A phenylalanine on a short helix marked this site on 2-amino-4-hydroxy-6-hydroxymethyldihydropteridine pyrophosphokinase from an Opitutae bacterium. Beside it ran a stretch of strand and loop mixing leucines with acidic side chains. Every structure and binding change described here was computed, not measured.

Target sequence: MSADVYIGLGANLGNPLTTFEKCLPLIEGYSQIISRSRIYRSAPYGFVDQPSFINAAIRIETNLPPLDLLKKLQETEKNLGKKVIRKNGPRVIDLDLLLYDELSLENDDLVIPHPRILDRDFVLLPLLDLNPELSHPFWAPKTLKSALSGLQQKFVENDPEPW

Starting binder, a 70-residue minibinder: DRDRDEFREHHRAVSRELSRASKAGAPASELRAILDGWKREMRRRFAGHADLQRLVEKFGRQLAQFYLGE

Computed backbone of the complex, before any changes:
Amino acid sequence: MSADVYIGLGANLGNPLTTFEKCLPLIEGYSQIISRSRIYRSAPYGFVDQPSFINAAIRIETNLPPLDLLKKLQETEKNLGKKVIRKNGPRVIDLDLLLYDELSLENDDLVIPHPRILDRDFVLLPLLDLNPELSHPFWAPKTLKSALSGLQQKFVENDPEPW
Amino acid sequence: DRDRDEFREHHRAVSRELSRASKAGAPASELRAILDGWKREMRRRFAGHADLQRLVEKFGRQLAQFYLGE
């Protein structure tokens, strides 16, 4: 039984697009990549004295349970050189588990759906590329589109590029 | 909307309660009692809310699968 999963990607250190490309074969070691969003450039959230980010998302299928998948994502980040330097600071790579089927769970190990999906254009726009009709029971009546339209702050700086 | 927010808060609370009990080594019977108590409370609290009643059953199955292996 495979799960339908959405992963967010973000990076602003080194060569972020190259880092994204290195993620793909590593993630394919434990999943099947179904599709990729476009690439978005965004202003930093929180700590502003750092380079702009690029953001994207991928849709995957996996047989891994949610916690095992999270652990693999964390190992992939570590393999790519992720180090925690400063909260909300510059980073080599973030791989965020956004959605895992319609699972709803909140404990110390995992919060899913990811709590900030509906708050950030650099998450909403890649998700809209992957599945404009994507929904979760806790979002109703909001859609990805209505959440995006309602944002007070815009971080995405330019038109997206193909990925 | 307000009822869905309240539902989500109760779901968050039971998720955290089950996590704490599981990490403390609670037996499966205690985890089942917590989950069944939550289901009963949610059925009473949101009686007449067909959408939320469907979520009680859906999320009840998810929690049972996650914490009880069911």

The binder laid its first and third helices against the target's Pro137 and Phe138 and the stretch from Glu102 to Asp109. Each round mutated the current lead and was compared with it.

In round 1, the Arg4Tyr/Phe7His/Phe66Tyr change seemed to help predicted binding. On helix 1, Tyr4 gave up arginine's hydrogen bond to the target's Pro137 backbone but lay against Pro141 as well as Ala140, a suitable surface for a flat ring. His7 lost the contact with target Phe138. On helix 3, Tyr66 kept target Leu105 and let go of target Leu67. Binder Arg8 gained a hydrogen bond to the Ala140 backbone, and binder Lys58 reached Pro137. No mutation could be credited alone, and all three entered the current lead.

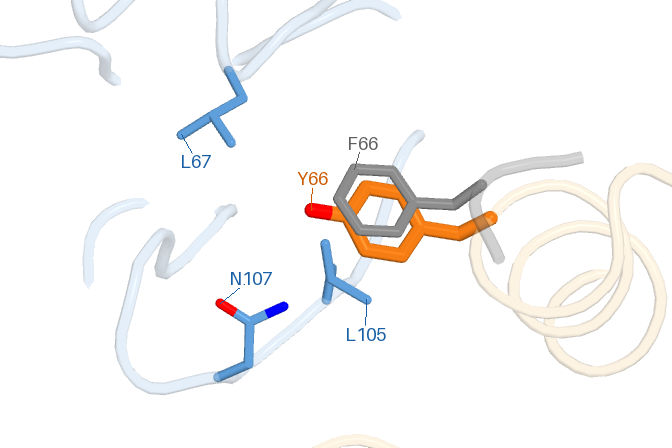
Phe66Tyr near target Leu67, Leu105 and Asn107, with the old side chain gray, the new one orange and target residues blue. In every panel, a dashed line is a polar contact in that particular model; the discussion ignores those that don't recur across predictions.

With Tyr4Arg/Met42Ala/Lys58Leu in round 2, the predicted affinity fell. Arg4 held target Ala140 but not Pro141. Leu58 kept target Pro137 but could not form lysine's salt bridge to Glu102, and binder Leu55 slipped off Pro137. Position 42, on helix 2, had no steady target contact either way. The loss could have come from either edge of the interface or from the fold.

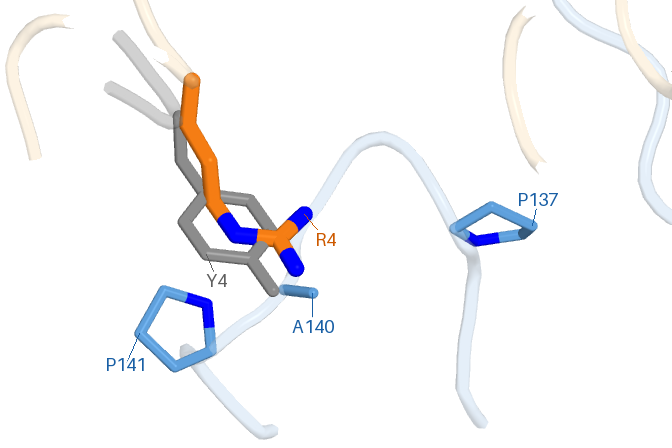
Tyr4Arg with target Pro137, Ala140 and Pro141.

When Tyr4Glu/Arg16Met was introduced in round 3, the modelled complex was much weaker. Glu4 only grazed target Ala140, and binder Arg8 lost its bond to that residue's backbone. Met16, on helix 1, rested on target Asn107 in place of arginine's salt bridge to Glu106. Removing a positive charge while adding a negative one probably suited this acidic site poorly.

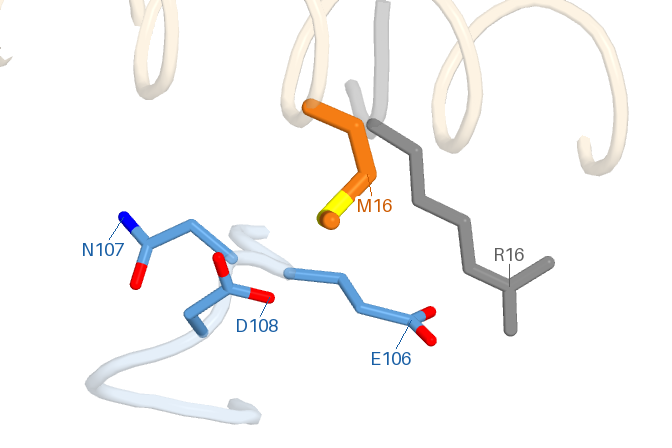
Arg16Met with target Glu106, Asn107 and Asp108.

The binder bearing Arg8Asp/Ser15Arg, in round 4, was predicted to engage the target far less tightly than the current lead. No reliable pose emerged. Arg8 had hydrogen-bonded to the target backbone at Phe138 and Ala140, and Ser15 to the backbone at Glu106. Aspartate cannot donate such bonds, and arginine may have been too bulky for serine's close approach.

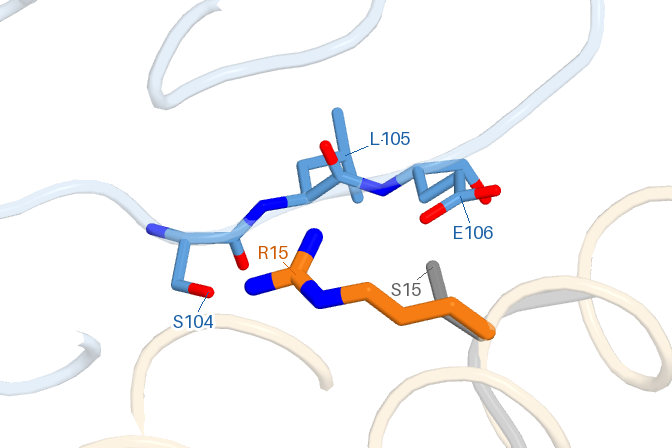
Ser15Arg, laid onto the earlier design's pose, with target Ser104, Leu105 and Glu106.

Round 5 assessed Phe59Gln/Gln62His, and the computed verdict was strongly detrimental. On helix 3, Phe59 had spanned target Ser104, Pro137 and Phe138, whereas Gln59 only hydrogen-bonded to Ser104. His62 stayed on target Leu103 but lacked glutamine's bonds to the Glu102 and Ser104 backbone. Binder Tyr4, Arg8 and Lys58 also shed contacts, suggesting that the disturbance spread across both helices.

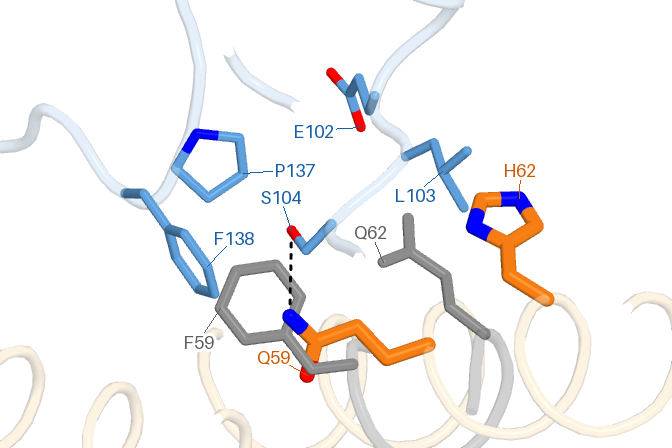
Gln62His and Phe59Gln with target Glu102, Leu103, Ser104, Pro137 and Phe138.

The round 6 entry, Lys58Phe/Gln62Glu, listed the predicted effect on binding as unfavorable. Phe58 still lay against target Glu102 and Pro137, without the salt bridge. Glu62 hardly met Glu102 or Leu103, and binder Tyr67 came off target Leu105. Glutamate has glutamine's shape but lacks its amide donor and would repel Glu102, which may explain the missing backbone bonds.

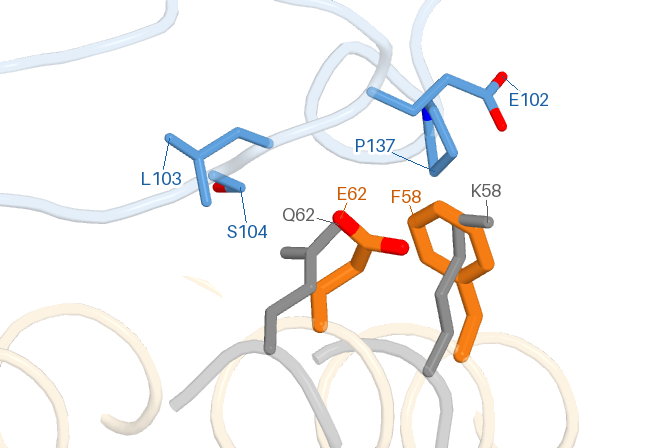
Lys58Phe and Gln62Glu with target Glu102, Leu103, Ser104 and Pro137.

In round 7, the Tyr4Trp/Ser19Leu/Tyr66Met change seemed to hurt predicted binding badly. The variant could not be placed with confidence, so its contacts were unknown. Tyr4 had covered target Ala140 and Pro141, Ser19 on helix 1 had met Asn107, and Tyr66 had met Leu105. Larger side chains at 4 and 19 might have crowded the interface, but the cause was unresolved.

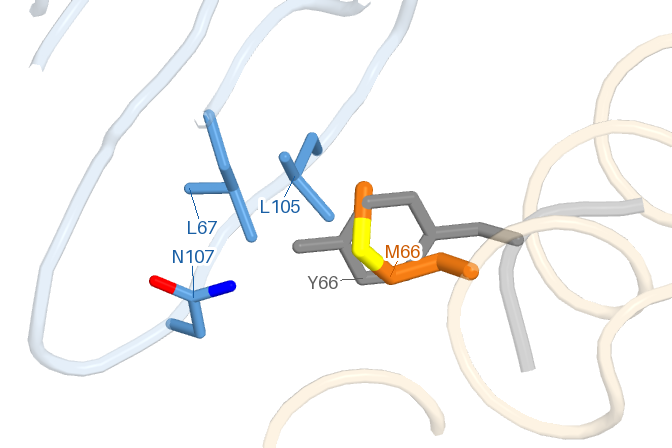
Tyr66Met with target Leu67, Leu105 and Asn107.

With Tyr4Phe/Lys58Ala/Leu63Glu in round 8, the expected affinity dropped steeply. Again there was no trustworthy pose. Phe4 retained the ring that had faced target Pro141, while Ala58 removed the side chain reaching Glu102 and Pro137. Leu63, on helix 3, had only brushed target Leu105, but a charge in that hydrophobic neighborhood could have upset either the fold or the interface.

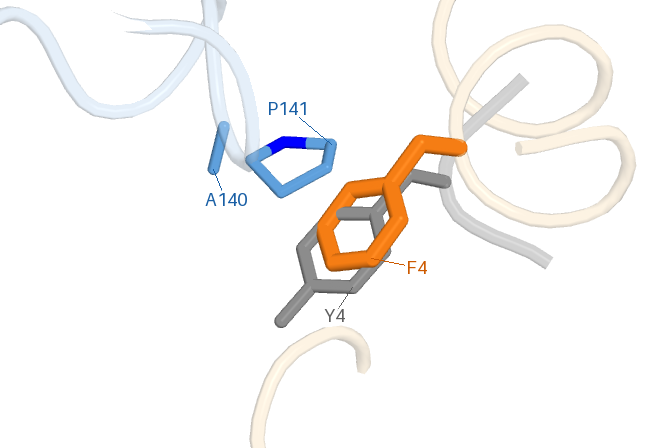
Tyr4Phe with target Ala140 and Pro141.

When Arg8Lys/Arg16Glu was introduced in round 9, the predicted complex was far weaker. Lys8 kept its packing and backbone bond at target Phe138 but missed Ala140, plausibly because an amine spans less than arginine's broad guanidinium group. Glu16 replaced the salt bridge to target Glu106 with a like charge and scarcely reached it. Binder Ser15 lost its bond to Glu106, Tyr4 left Pro141, and Lys58 left Pro137.

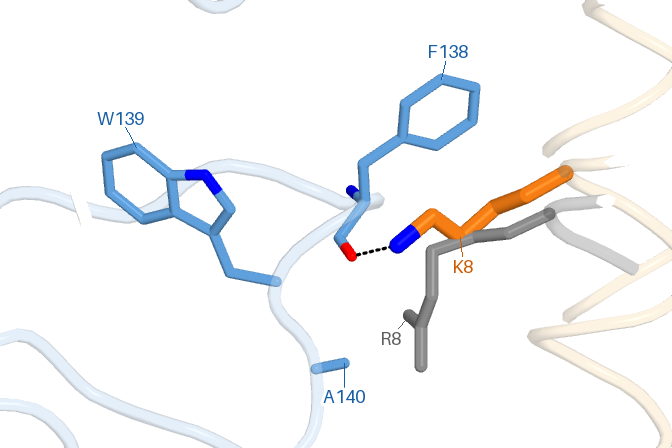
Arg8Lys with target Phe138, Trp139 and Ala140.

The binder bearing Tyr4Ser/Arg8Gln/Gln62Arg, in round 10, was expected to hold the target much less tightly than the current lead. Its placement was too uncertain to show contacts. The mutations removed the ring over target Pro141, shortened the donor that reached Phe138 and Ala140, and replaced the amide bonded to Glu102 and Ser104. Any of these might have been costly.

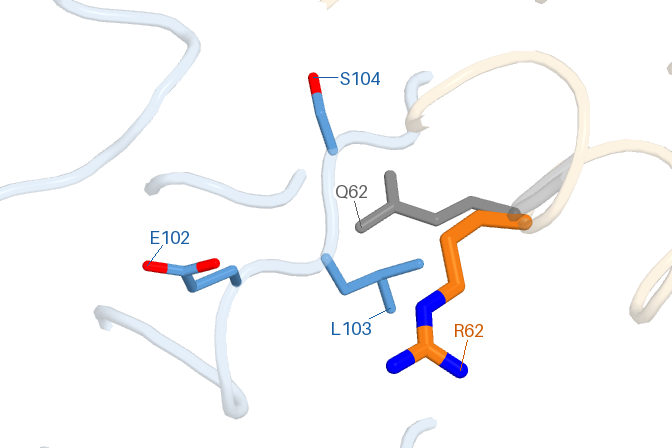
Gln62Arg, laid onto the earlier design's pose, with target Glu102, Leu103 and Ser104.

Round 11 assessed Asp1His/Phe59Ile/Tyr67Phe, with a predicted verdict of severely detrimental. At the binder's tip, His1 made only glancing contact with target Pro141, where aspartate had packed. Ile59 kept Pro137 but lost Ser104 and Phe138, suggesting that hydrophobicity without the ring's reach was insufficient. On helix 3, Phe67 stayed on target Leu105 but had no hydroxyl for Asn107. A new bond from binder Ser19 to Asn107 evidently did not compensate.

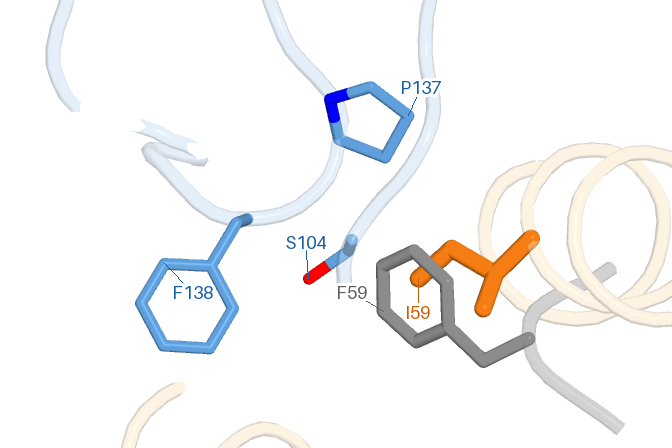
Phe59Ile with target Ser104, Pro137 and Phe138.

The round 12 entry, His11Phe/Lys58Leu, listed the computed effect on binding as favorable. Phe11, on helix 1, kept histidine's contacts with target Ser104 and Phe138 and added Leu105, placing a nonpolar ring between hydrophobic side chains. Leu58 held Pro137 and gave up Glu102, so that salt bridge appeared dispensable here. Phe11 offered the clearer structural explanation, but Leu58 had also appeared in round 2 and neither was tested alone. Both joined the current lead.

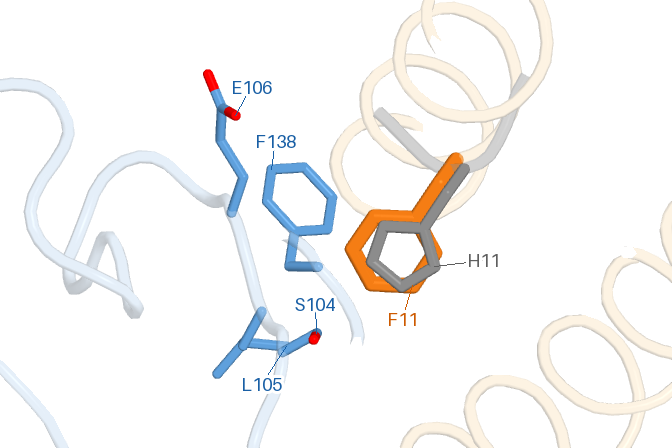
His11Phe with target Ser104, Leu105, Glu106 and Phe138.

In round 13, the Lys23Asp/Leu55Pro/Phe59Ser change appeared to damage predicted binding greatly. No dependable pose was found. Asp23 put a negative charge where lysine, on helix 1, had paired with target Asp109. Pro55 replaced a leucine resting on target Pro137 and risked kinking helix 3, while Ser59 removed the ring against Phe138. Each was a plausible cause.

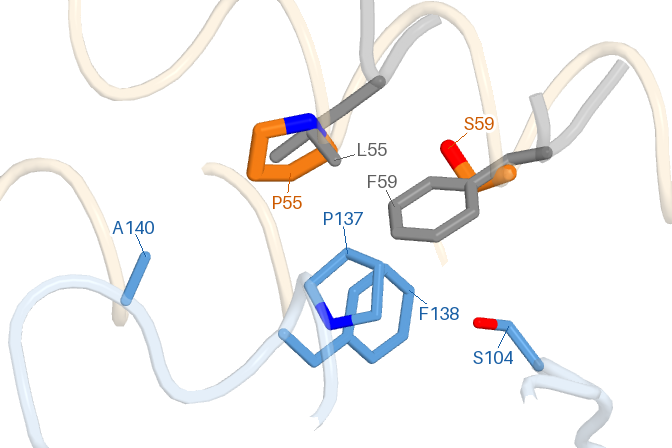
Phe59Ser and Leu55Pro with target Ser104, Pro137, Phe138 and Ala140.

With Tyr4Arg/Glu57Arg/Tyr66Phe in round 14, the modelled affinity declined. Arg4 only skimmed target Ala140 and Pro141, binder Asp1 lost Pro141, and binder Phe59 lost Pro137. Phe66 regained target Leu67 alongside Leu105, and position 57 on helix 3 stayed clear of the target. As in round 2, the setback coincided with poorer coverage of Pro141, although position 4 was not isolated.

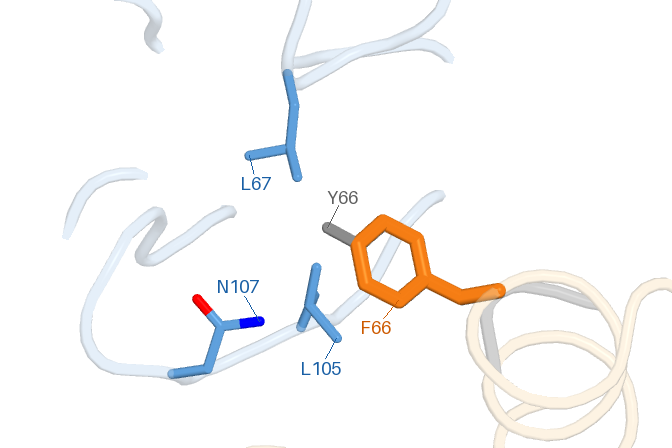
Tyr66Phe with target Leu67, Leu105 and Asn107.

When Gly37Ala/Arg40Asp was introduced in round 15, the predicted strength of the complex was essentially no different. Both positions lay on helix 2 and made no lasting target contact before or after, which probably explained why even a charge reversal was tolerated. The current lead was kept.

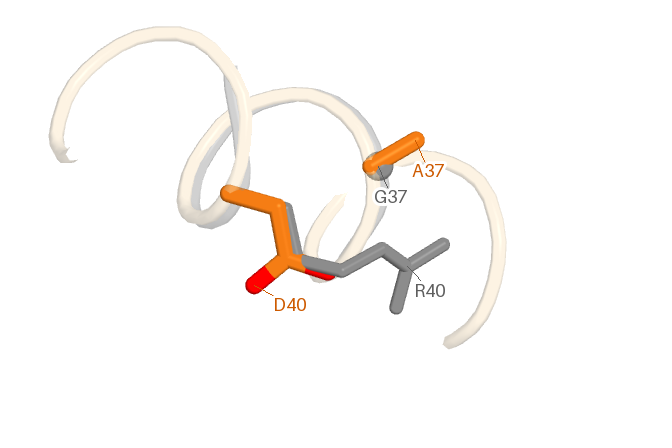
Gly37Ala and Arg40Asp, with no target residue close enough to be drawn.

The binder bearing Asp1Asn/Leu55Arg/Tyr67Leu, in round 16, was predicted to grip the target far less tightly than the current lead. Asn1 let go of target Pro141. Leu67 kept target Leu105 but lost the hydrogen bond to Asn107, echoing round 11. Arg55 stayed on Pro137 and added a bond to its backbone, and binder Tyr66 picked up target Pro66. These gains apparently did not offset the losses, or the cost of putting a charge against a nonpolar ring.

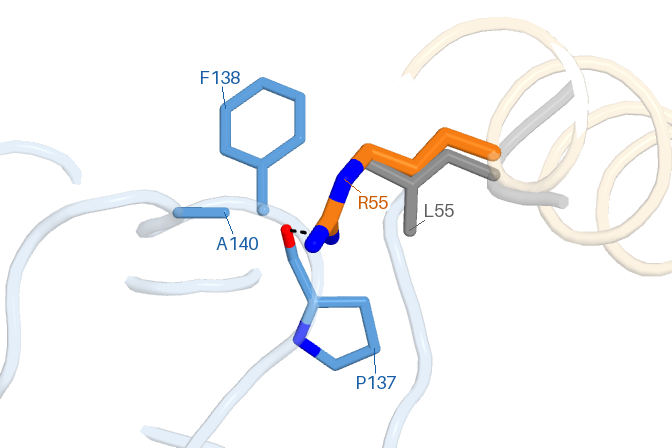
Leu55Arg with target Pro137, Phe138 and Ala140.

Round 17 assessed Arg2Pro/Val56Thr/Leu68Ile, and the computed verdict was beneficial. None of these positions steadily touched the target before or after, so contacts did not explain the gain. Proline often suits the start of a helix and may have steadied helix 1, while the other two could have adjusted helix 3. All three passed into the current lead.

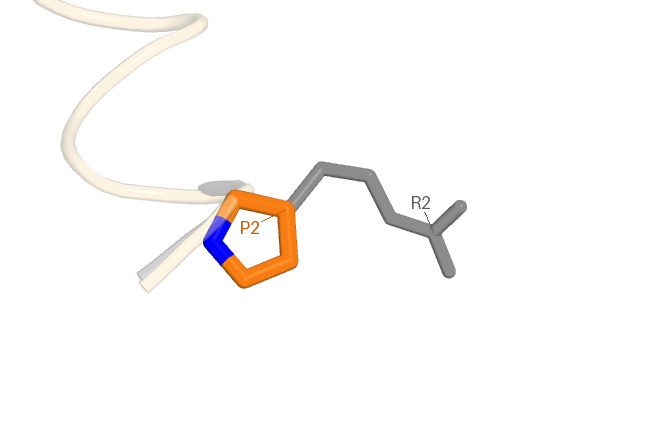
Arg2Pro, with no target residue near enough to be drawn.

The round 18 entry, Lys23Arg/Tyr66Met, listed the expected effect on binding as unfavorable. Arg23 preserved the salt bridge to target Asp109, and Met66 remained on Leu105. Binder Arg20 gained a salt bridge to Asp108, and binder Arg16 a backbone hydrogen bond with Glu106. The contacts therefore did not account for the decline, though flexible methionine may have covered Leu105 less well than a ring.

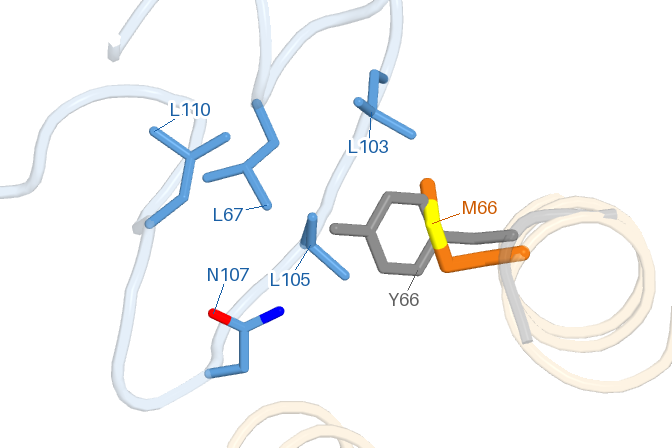
Tyr66Met with target Leu67, Leu103, Leu105, Asn107 and Leu110.

The best design was the lead from round 17, carrying Arg2Pro/Arg4Tyr/Phe7His/His11Phe/Val56Thr/Lys58Leu/Phe66Tyr/Leu68Ile. Its modelled interface was confident, and it was predicted to bind far better than the start.

Final binder: DPDYDEHREHFRAVSRELSRASKAGAPASELRAILDGWKREMRRRFAGHADLQRLTELFGRQLAQYYIGE

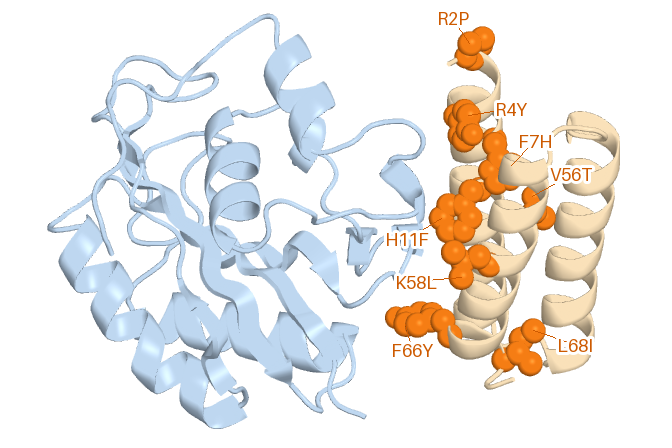
The whole final complex, with the target pale blue, the binder pale orange and side chains that differ from the start as orange spheres.

Taken together, the predictions favored a nonpolar center, with binder Phe11 and Phe59 against target Phe138 and Ser104, and leucines at 55 and 58 on Pro137. They favored rings at the flanks: Tyr4 over target Ala140 and Pro141, beside binder Asp1, and Tyr66 and Tyr67 on target Leu105, with the Tyr67 hydroxyl reaching Asn107. The exposed target backbone was best met by well-fitted polar groups, namely Arg8 at Phe138 and Ala140, Ser15 at Glu106, and Gln62 at Glu102 and Ser104. Along the acidic edge, binder Arg12, Arg16 and Lys23 supplied positive charge for Glu106, Asp108 and Asp109, while a small Ser19 sat against Asn107.

Because mutations always came in groups, these preferences remained inferences. The predictions disfavored acidic side chains facing this site, smaller or polar replacements for Phe59, and substitutions that removed the hydrogen bonds of Arg8, Gln62 or Tyr67. Extra polar contacts did not by themselves signal a better design.